The target was a DUF5335 family protein from Acidobacteriota.

Target sequence: MTQTGKRHSWSTFLKFFSQQYQGRKTRIGVFEDGNDYWLESGLPLTGIDIDTHSDEPEVEIILGSFTHRVVNVRSITIHFSQSGEEDGIDVTSFDGKNTILRFEDV

Starting nanobody, numbered sequentially along the chain: QVKLEESGGGLVQAGGSLRLSCAASGRPLSDFTMGWFRQTPGKERELVAAIHPIGGLTHYADSVKGRFTISRDNAKSTVYLQMNSLKPEDTAVYYCAALDLNGRFSYWGPGTQVTVSS

A model of the two together, with the target as the first chain:
Amino acid sequence: MTQTGKRHSWSTFLKFFSQQYQGRKTRIGVFEDGNDYWLESGLPLTGIDIDTHSDEPEVEIILGSFTHRVVNVRSITIHFSQSGEEDGIDVTSFDGKNTILRFEDV
Amino acid sequence: QVKLEESGGGLVQAGGSLRLSCAASGRPLSDFTMGWFRQTPGKERELVAAIHPIGGLTHYADSVKGRFTISRDNAKSTVYLQMNSLKPEDTAVYYCAALDLNGRFSYWGPGTQVTVSS
Repeated sequence: MTQTGKRHSWSTFLKFFSQQYQGRKTRIGVFEDGNDYWLESGLPLTGIDIDTHSDEPEVEIILGSFTHRVVNVRSITIHFSQSGEEDGIDVTSFDGKNTILRFEDV
Repeated sequence: QVKLEESGGGLVQAGGSLRLSCAASGRPLSDFTMGWFRQTPGKERELVAAIHPIGGLTHYADSVKGRFTISRDNAKSTVYLQMNSLKPEDTAVYYCAALDLNGRFSYWGPGTQVTVSS
């Protein structure tokens, strides 16, 4: 049986992650078929929200005036730099796209 | 200040299993993202696994995915690393570490040796 509790866990995590790193300089990109596409850089993390009203979760990443929405979210994972610093998250969709958010000044 | 102390290291044959424990004192374990690092002589420390205190999200190095599991028991103030299907390449000193508010691992245990023989 698939546990629907993942939405609550992700919501709790994203709230605290956003608050902890509020204003940090970021870059955001999307991996498709093994390629990296950087969408924006140098933008302050303002918030990350998750929509819990549907059967398929949606994550909204807010970087100042820029907003990126990830639909059909399959997983959210913490990313760590080569030196072991927490420097972002990966949001993977069921269609195989991987959205990556990284801090630039860690 | 949080104090960390690892246990459960030792000698094990390839293909075997071992469970490491990390006892935390001084501050609640629930305050911290916790990590396990490993280091072999002549190499830099490598983050092996991490677990967030809120939401239970985990991270694993590619070299250990599917074989290692990190978990936490906040009531016992303990973090675990279950290591299965061990390989000689997993031989290292394993360190428990706690993440500070800047996203850096700044609190460390003294380490425990894991040796995997062929």

All structures and binding outcomes here came from computational prediction, and none was measured.

A50N+I54R was predicted to impair binding severely. In the starting nanobody, CDR2 residue A50 lay against the target's F80, and I54 against the target's helical residues T12 and F16. The new design could not be placed reliably on the target. Putting polar or charged groups beside aromatic rings may have been costly at either position, and the starting sequence remained the working design.

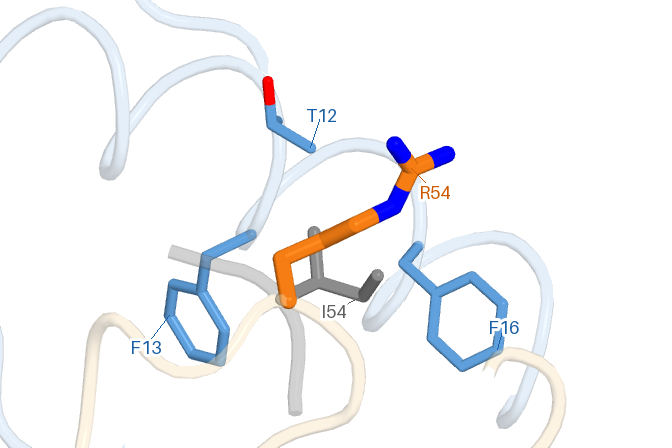
I54R near target T12, F13 and F16, with the old side chain gray, the new one orange and target residues blue. Dashes in these pictures mark polar contacts in a single prediction; the text counts only contacts that most of the models share.

P53K+I54V was predicted to improve binding. The binder's P53 had made no consistent contact, whereas K53 reached target F16, and V54 preserved the contacts with T12 and F16. Lysine's long hydrocarbon stem can lie along an aromatic ring, which might explain the gain, though neither replacement was tested alone. This became the working design.

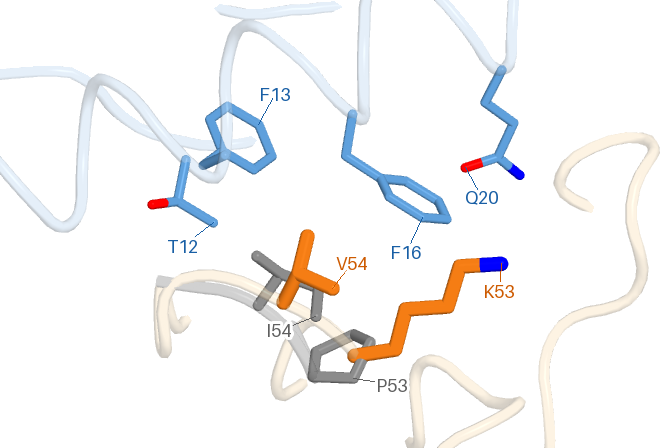
P53K+I54V beside target T12, F13, F16 and Q20.

With L57Y+H59W, predicted binding was essentially unchanged. The binder's Y57 retained leucine's contacts with target F13, I76 and I78, reached G5 and W10, and formed a hydrogen bond to W10. W59 rested against target F80, as histidine had. There was evidently room for larger rings, but the added contacts brought no net benefit, and the pair was not kept.

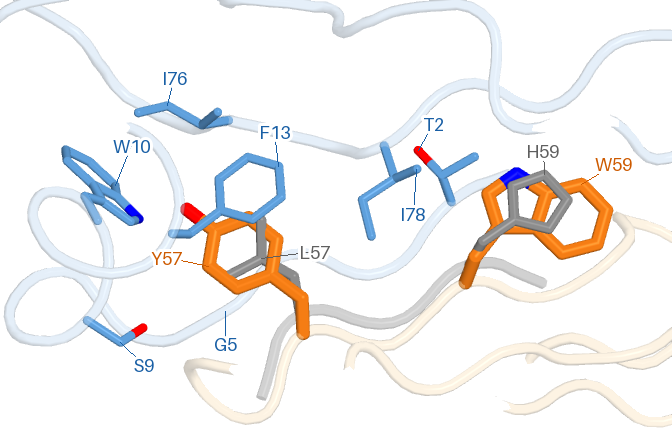
L57Y+H59W among target residues including G5, W10, F13, I76 and I78.

A large loss of binding was predicted for L57F+L99P. The binder's L57 had sat among target F13, I76 and I78, and L99 in CDR3 had touched E86, but the new design had no dependable bound structure. Since position 57 had just accommodated tyrosine, the proline was the stronger suspect: it restricts the backbone and could have reshaped CDR3. The working design stayed as it was.

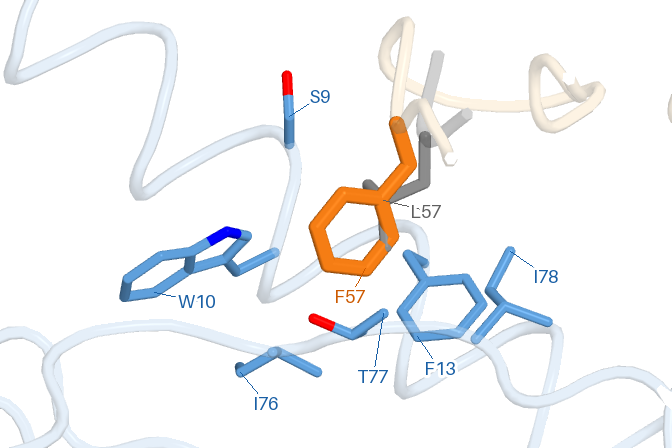
L57F with target W10, F13, I76 and I78 nearby.

D100S+F105H was also predicted to impair binding sharply, and was dropped. The binder's D100 had only grazed target Q20, while F105 had lain against F80 and G84. No convincing complex emerged. A smaller, more polar histidine would plausibly make a poorer partner for F80, although the aspartate might also have supported the shape of the loop.

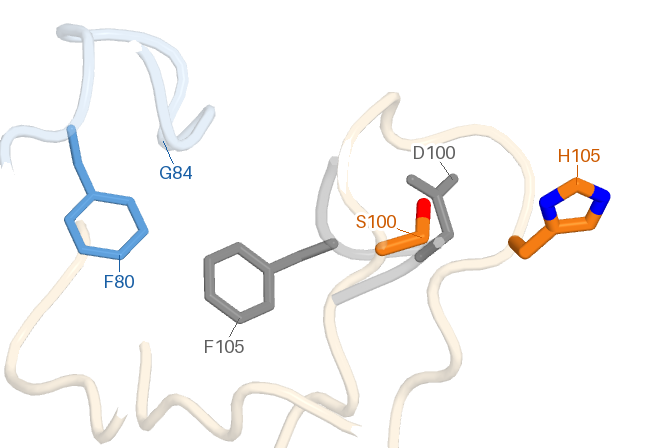
D100S+F105H laid onto the earlier design's pose, beside target F80 and G84.

For K53P+R104P, the prediction was much weaker binding. The replacements removed the binder lysine that touched target F16 and the arginine that formed a salt bridge with target E85, and the binding mode became uncertain. Proline at 53 had been compatible with the starting complex, so suspicion fell more on P104, which both lost the charge and constrained CDR3. Neither was retained.

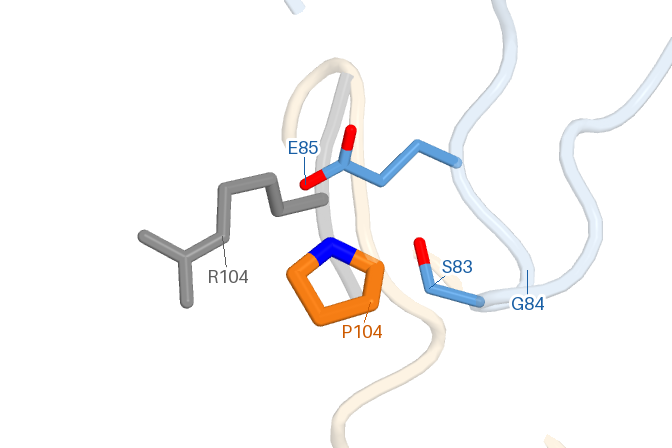
R104P next to target S83, G84 and E85.

L57M+F105L was predicted to impair binding. Both binder positions stayed hydrophobic, yet the contacts of L57 with target F13, I76 and I78, and of F105 with F80 and G84, gave way to an unresolved arrangement. Leucine may have been unable to replace a flat ring against F80. This design was set aside.

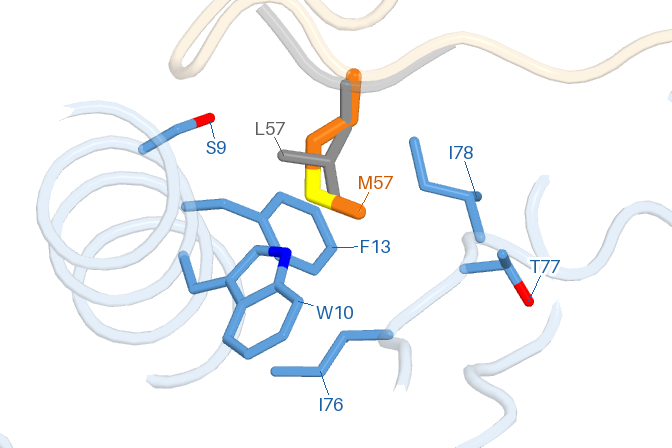
L57M surrounded by target W10, F13, I76, T77 and I78.

K53N+L57M left predicted binding about where it was. The binder's M57 kept the contacts with target F13, I76 and I78 and added W10. N53 only brushed F16, while the backbone of binder G55 gained a hydrogen bond to target S9. Methionine's acceptability here pointed to F105L as the likelier problem in the previous design. The working design did not change.

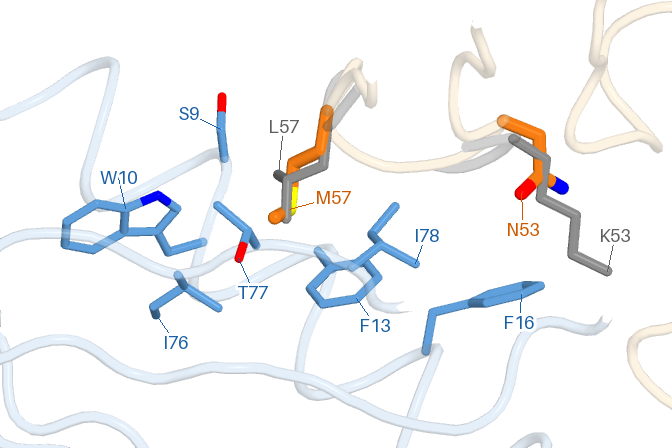
K53N+L57M with target S9, W10, F13, F16, I76 and I78.

L57F+G103R was predicted to impair binding greatly and was discarded. The binder's G103 had made a backbone-to-backbone hydrogen bond with target E86, and the new design found no reliable position on the target. A long arginine may have crowded this close approach. However, L57F also altered the contact with target F13, I76 and I78, and the two effects could not be separated.

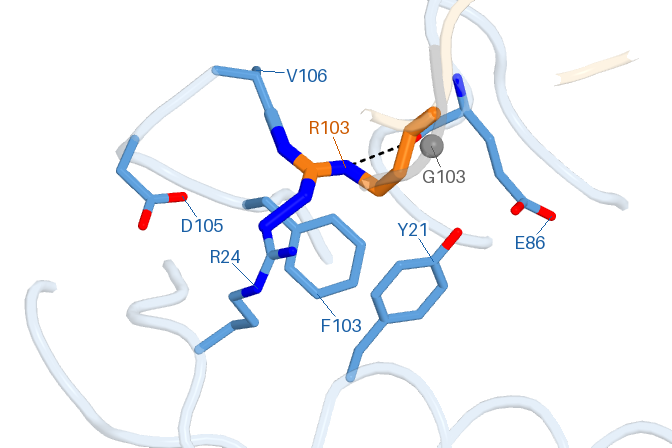
G103R near target Y21, R24, E86 and D105.

An improvement in binding was predicted for L101G+G103S. The binder's S103 preserved the backbone bond to target E86, made further contact with that residue and added a hydrogen bond to E85. A small hydroxyl-bearing side chain seemed well suited to this acidic loop. L101 had only skimmed target Q20 and Y21, and G101 still skimmed Q20.

Elsewhere, binder L57 traded target I78 for W10, H59 settled against I78, L99 lost E86 and F105 lost G84. Both replacements were carried forward into the new working design.

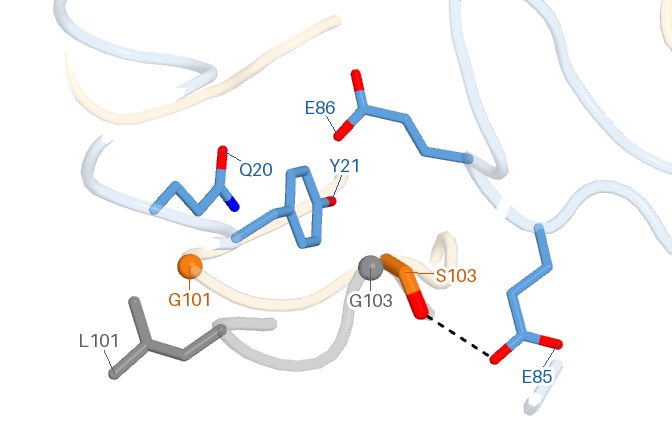
L101G+G103S beside target Q20, Y21, E85 and E86.

P28T+G101L was predicted to impair binding substantially. Binder position 28, in CDR1, had no lasting target contact with either side chain. The restored L101 lost glycine's faint contact with target Q20, although binder S103 gained a hydrogen bond to target Y21. These contacts did not explain so large a decline, and the design was not kept.

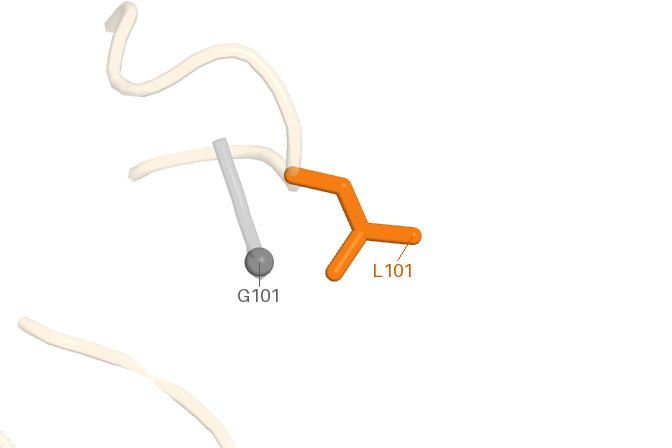
G101L, with no target residue close enough to be drawn.

F32Y+G101L was likewise predicted to impair binding, though less severely. Neither Y32 nor L101 of the binder engaged the target consistently, and S103 again bonded to target Y21. Two declines sharing G101L suggested that glycine helped CDR3 adopt a useful shape, but each also included a CDR1 replacement. The working design kept F32 and G101.

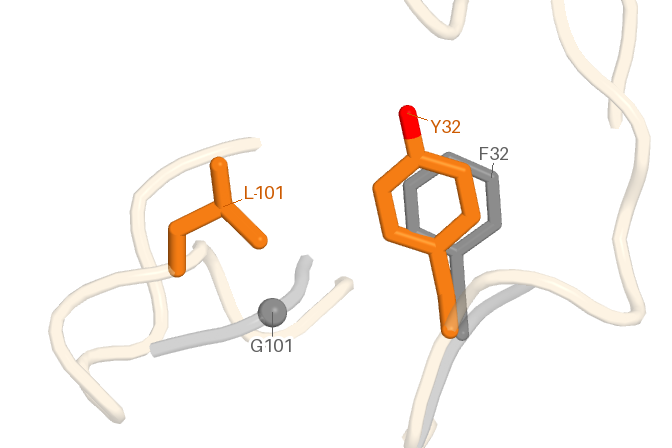
F32Y+G101L, with no target residues near enough to show.

Predicted binding fell with N102L+S103A. Binder position 102 had no regular target contact before or after. A103 held the backbone bond to target E86 but lost serine's hydrogen bond to E85 and its other contact with E86. A new backbone bond between binder T58 and target I78 did not make up the difference. The missing hydroxyl was a plausible cause, and the pair was dropped.

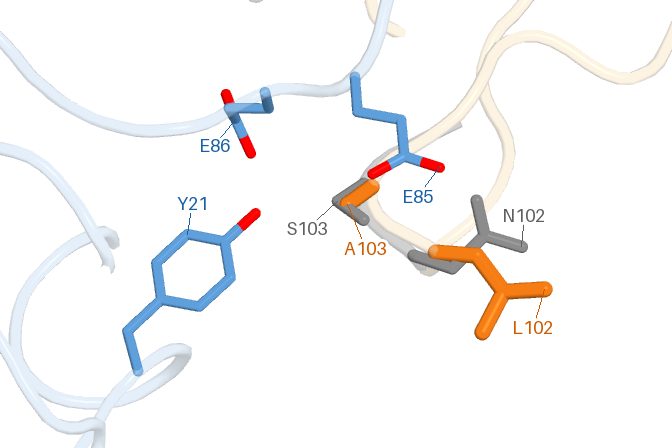
N102L+S103A near target Y21, E85 and E86.

K53P+S103G, which restored two starting residues, was predicted to impair binding. The binder's P53 touched target F16 this time, while G103 retained only the backbone bond to E86. Binder L57, L99 and F105 returned to their earlier contacts, and H59 lost both its hydrogen bond and its packing with target I78. Once again, losing the serine's bond to E85 accompanied a decline, though not in isolation. The working design stood.

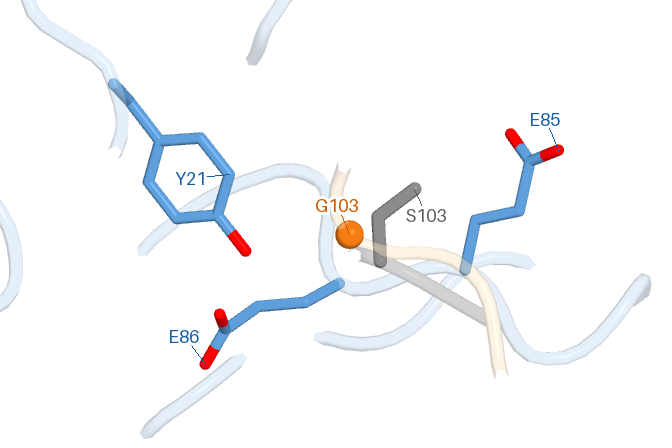
S103G alongside target Y21, E85 and E86.

V54Y+F105W was predicted to impair binding heavily. The binder's V54 had fitted against target T12 and F16, and F105 against F80. With both enlarged, no trustworthy complex was obtained. Either site may have lacked room for the extra bulk, so hydrophobic character alone seemed insufficient. These replacements went no further.

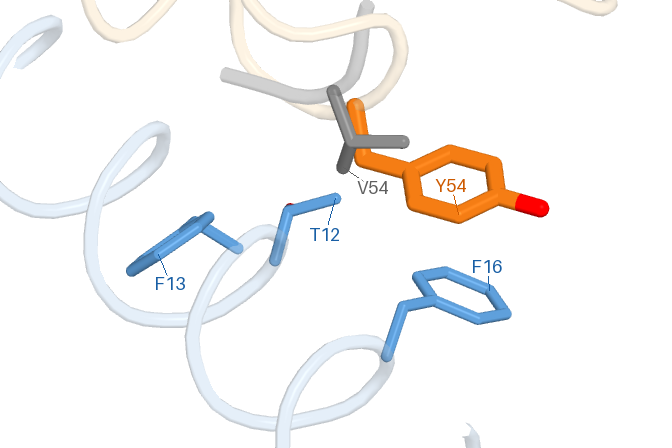
V54Y facing target T12, F13 and F16.

K53A+G55V brought a steep drop in predicted binding, with no well-defined complex, and was not adopted. Alanine removed most of the binder side chain that had reached target F16. Valine added a branched group where binder G55 had lightly touched target S9. Because position 53 had tolerated asparagine, losing a glycine that let CDR2 turn tightly seemed the likelier cause.

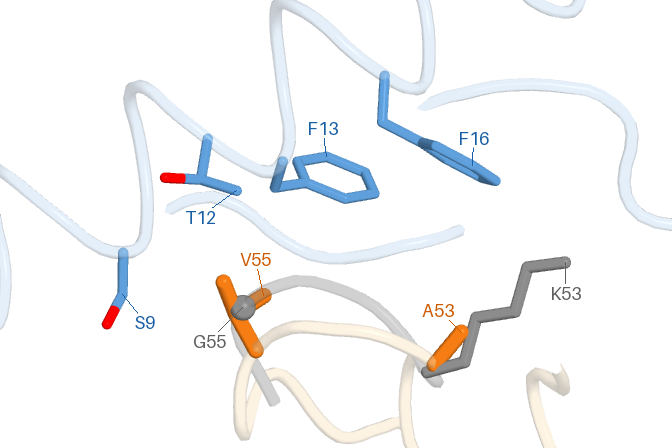
K53A+G55V beside target S9, T12, F13 and F16.

L57Y+R104D was predicted to impair binding markedly. The binder's L57 had been touching target W10, F13 and I76, and R104 had been against E85. The new design could not be positioned with confidence. Tyrosine at 57 had been tolerated earlier, which made repulsion between D104 and the target's E85 and E86 the more natural explanation. The working design was unchanged.

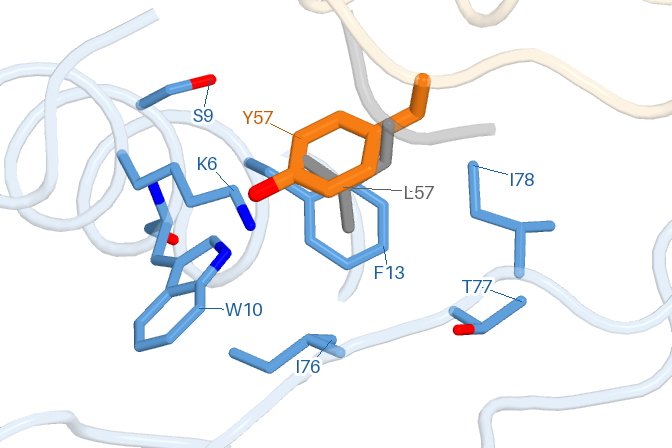
L57Y among target residues including W10, F13, I76 and I78.

Far weaker binding was predicted for A50G+K53E. Glycine removed the binder methyl group that met target F80, and glutamate put a negative charge where lysine had lain along target F16. Either could have weakened an aromatic contact, but without a reliable bound structure the cause stayed open. Neither replacement was kept.

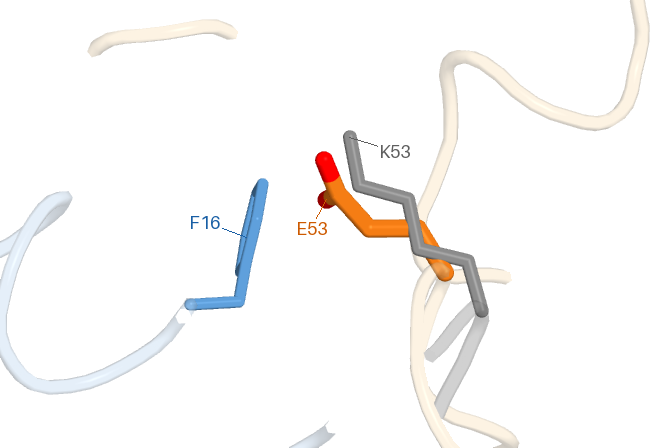
K53E next to target F16.

V54I+R104K was predicted to improve binding. The binder's I54 kept target T12 and F16 and also reached F13, while K104 preserved the positive charge and the contact with E85. Binder L57 shifted from target W10 to T77 and I78, and T58 gained a backbone hydrogen bond with I78. Isoleucine may have filled the space beside the helix more completely, though the lysine could have contributed too. This became the working design.

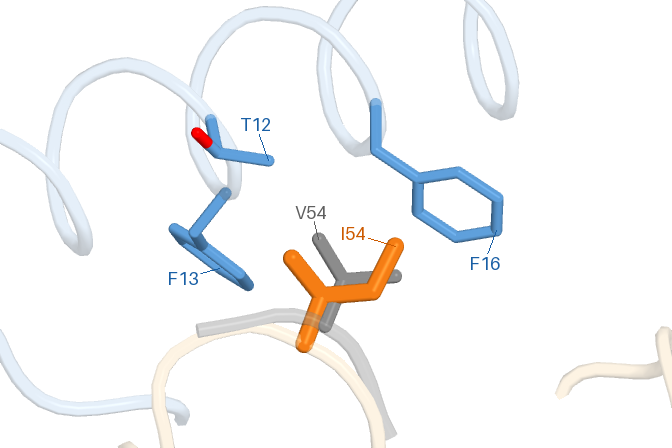
V54I against target T12, F13 and F16.

That design was the best overall, differing from the start by P53K+L101G+G103S+R104K, with position 54 back at isoleucine. Its predicted binding was far better than the starting nanobody's, and its modelled interface was moderately confident.

Final sequence: QVKLEESGGGLVQAGGSLRLSCAASGRPLSDFTMGWFRQTPGKERELVAAIHKIGGLTHYADSVKGRFTISRDNAKSTVYLQMNSLKPEDTAVYYCAALDGNSKFSYWGPGTQVTVSS

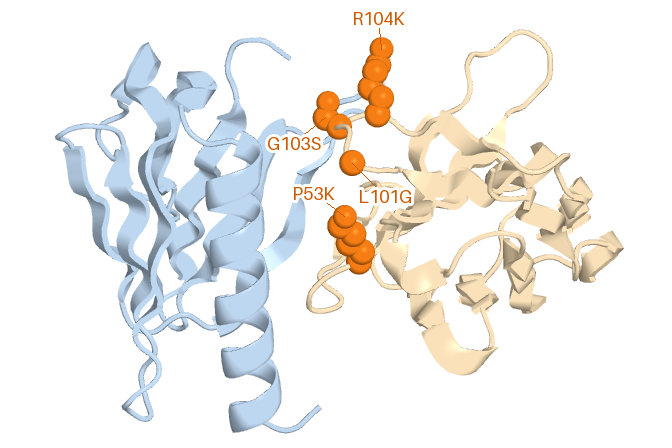
The whole final complex, with the target pale blue, the binder pale orange and side chains that differ from the start as orange spheres.

Taken together, the predictions favored a binder that covered the target's hydrophobic helix and strand surface while offering polar partners to its acidic loop. Against target T12, F13 and F16, that meant H52, a medium-sized aliphatic residue such as isoleucine at binder position 54, and lysine at 53. Binder L57 spanned target F13 and I76 to I78, with methionine or tyrosine sometimes tolerated but no advantage shown. The binder's T58 backbone and H59 followed the same strand, and L47, A50, H59, L99 and F105 gathered around target F80. At target E85 and E86, the predictions favored serine at binder position 103 and a positive side chain at 104, supported by glycine at 101.

Because replacements always came in pairs, the cautions were also inferences. The predictions argued against proline at binder positions 99 or 104, acidic residues at 53 or 104, arginine or tyrosine at 54, arginine at 103 and phenylalanine at 57, and they favored leaving A50, G55 and F105 alone.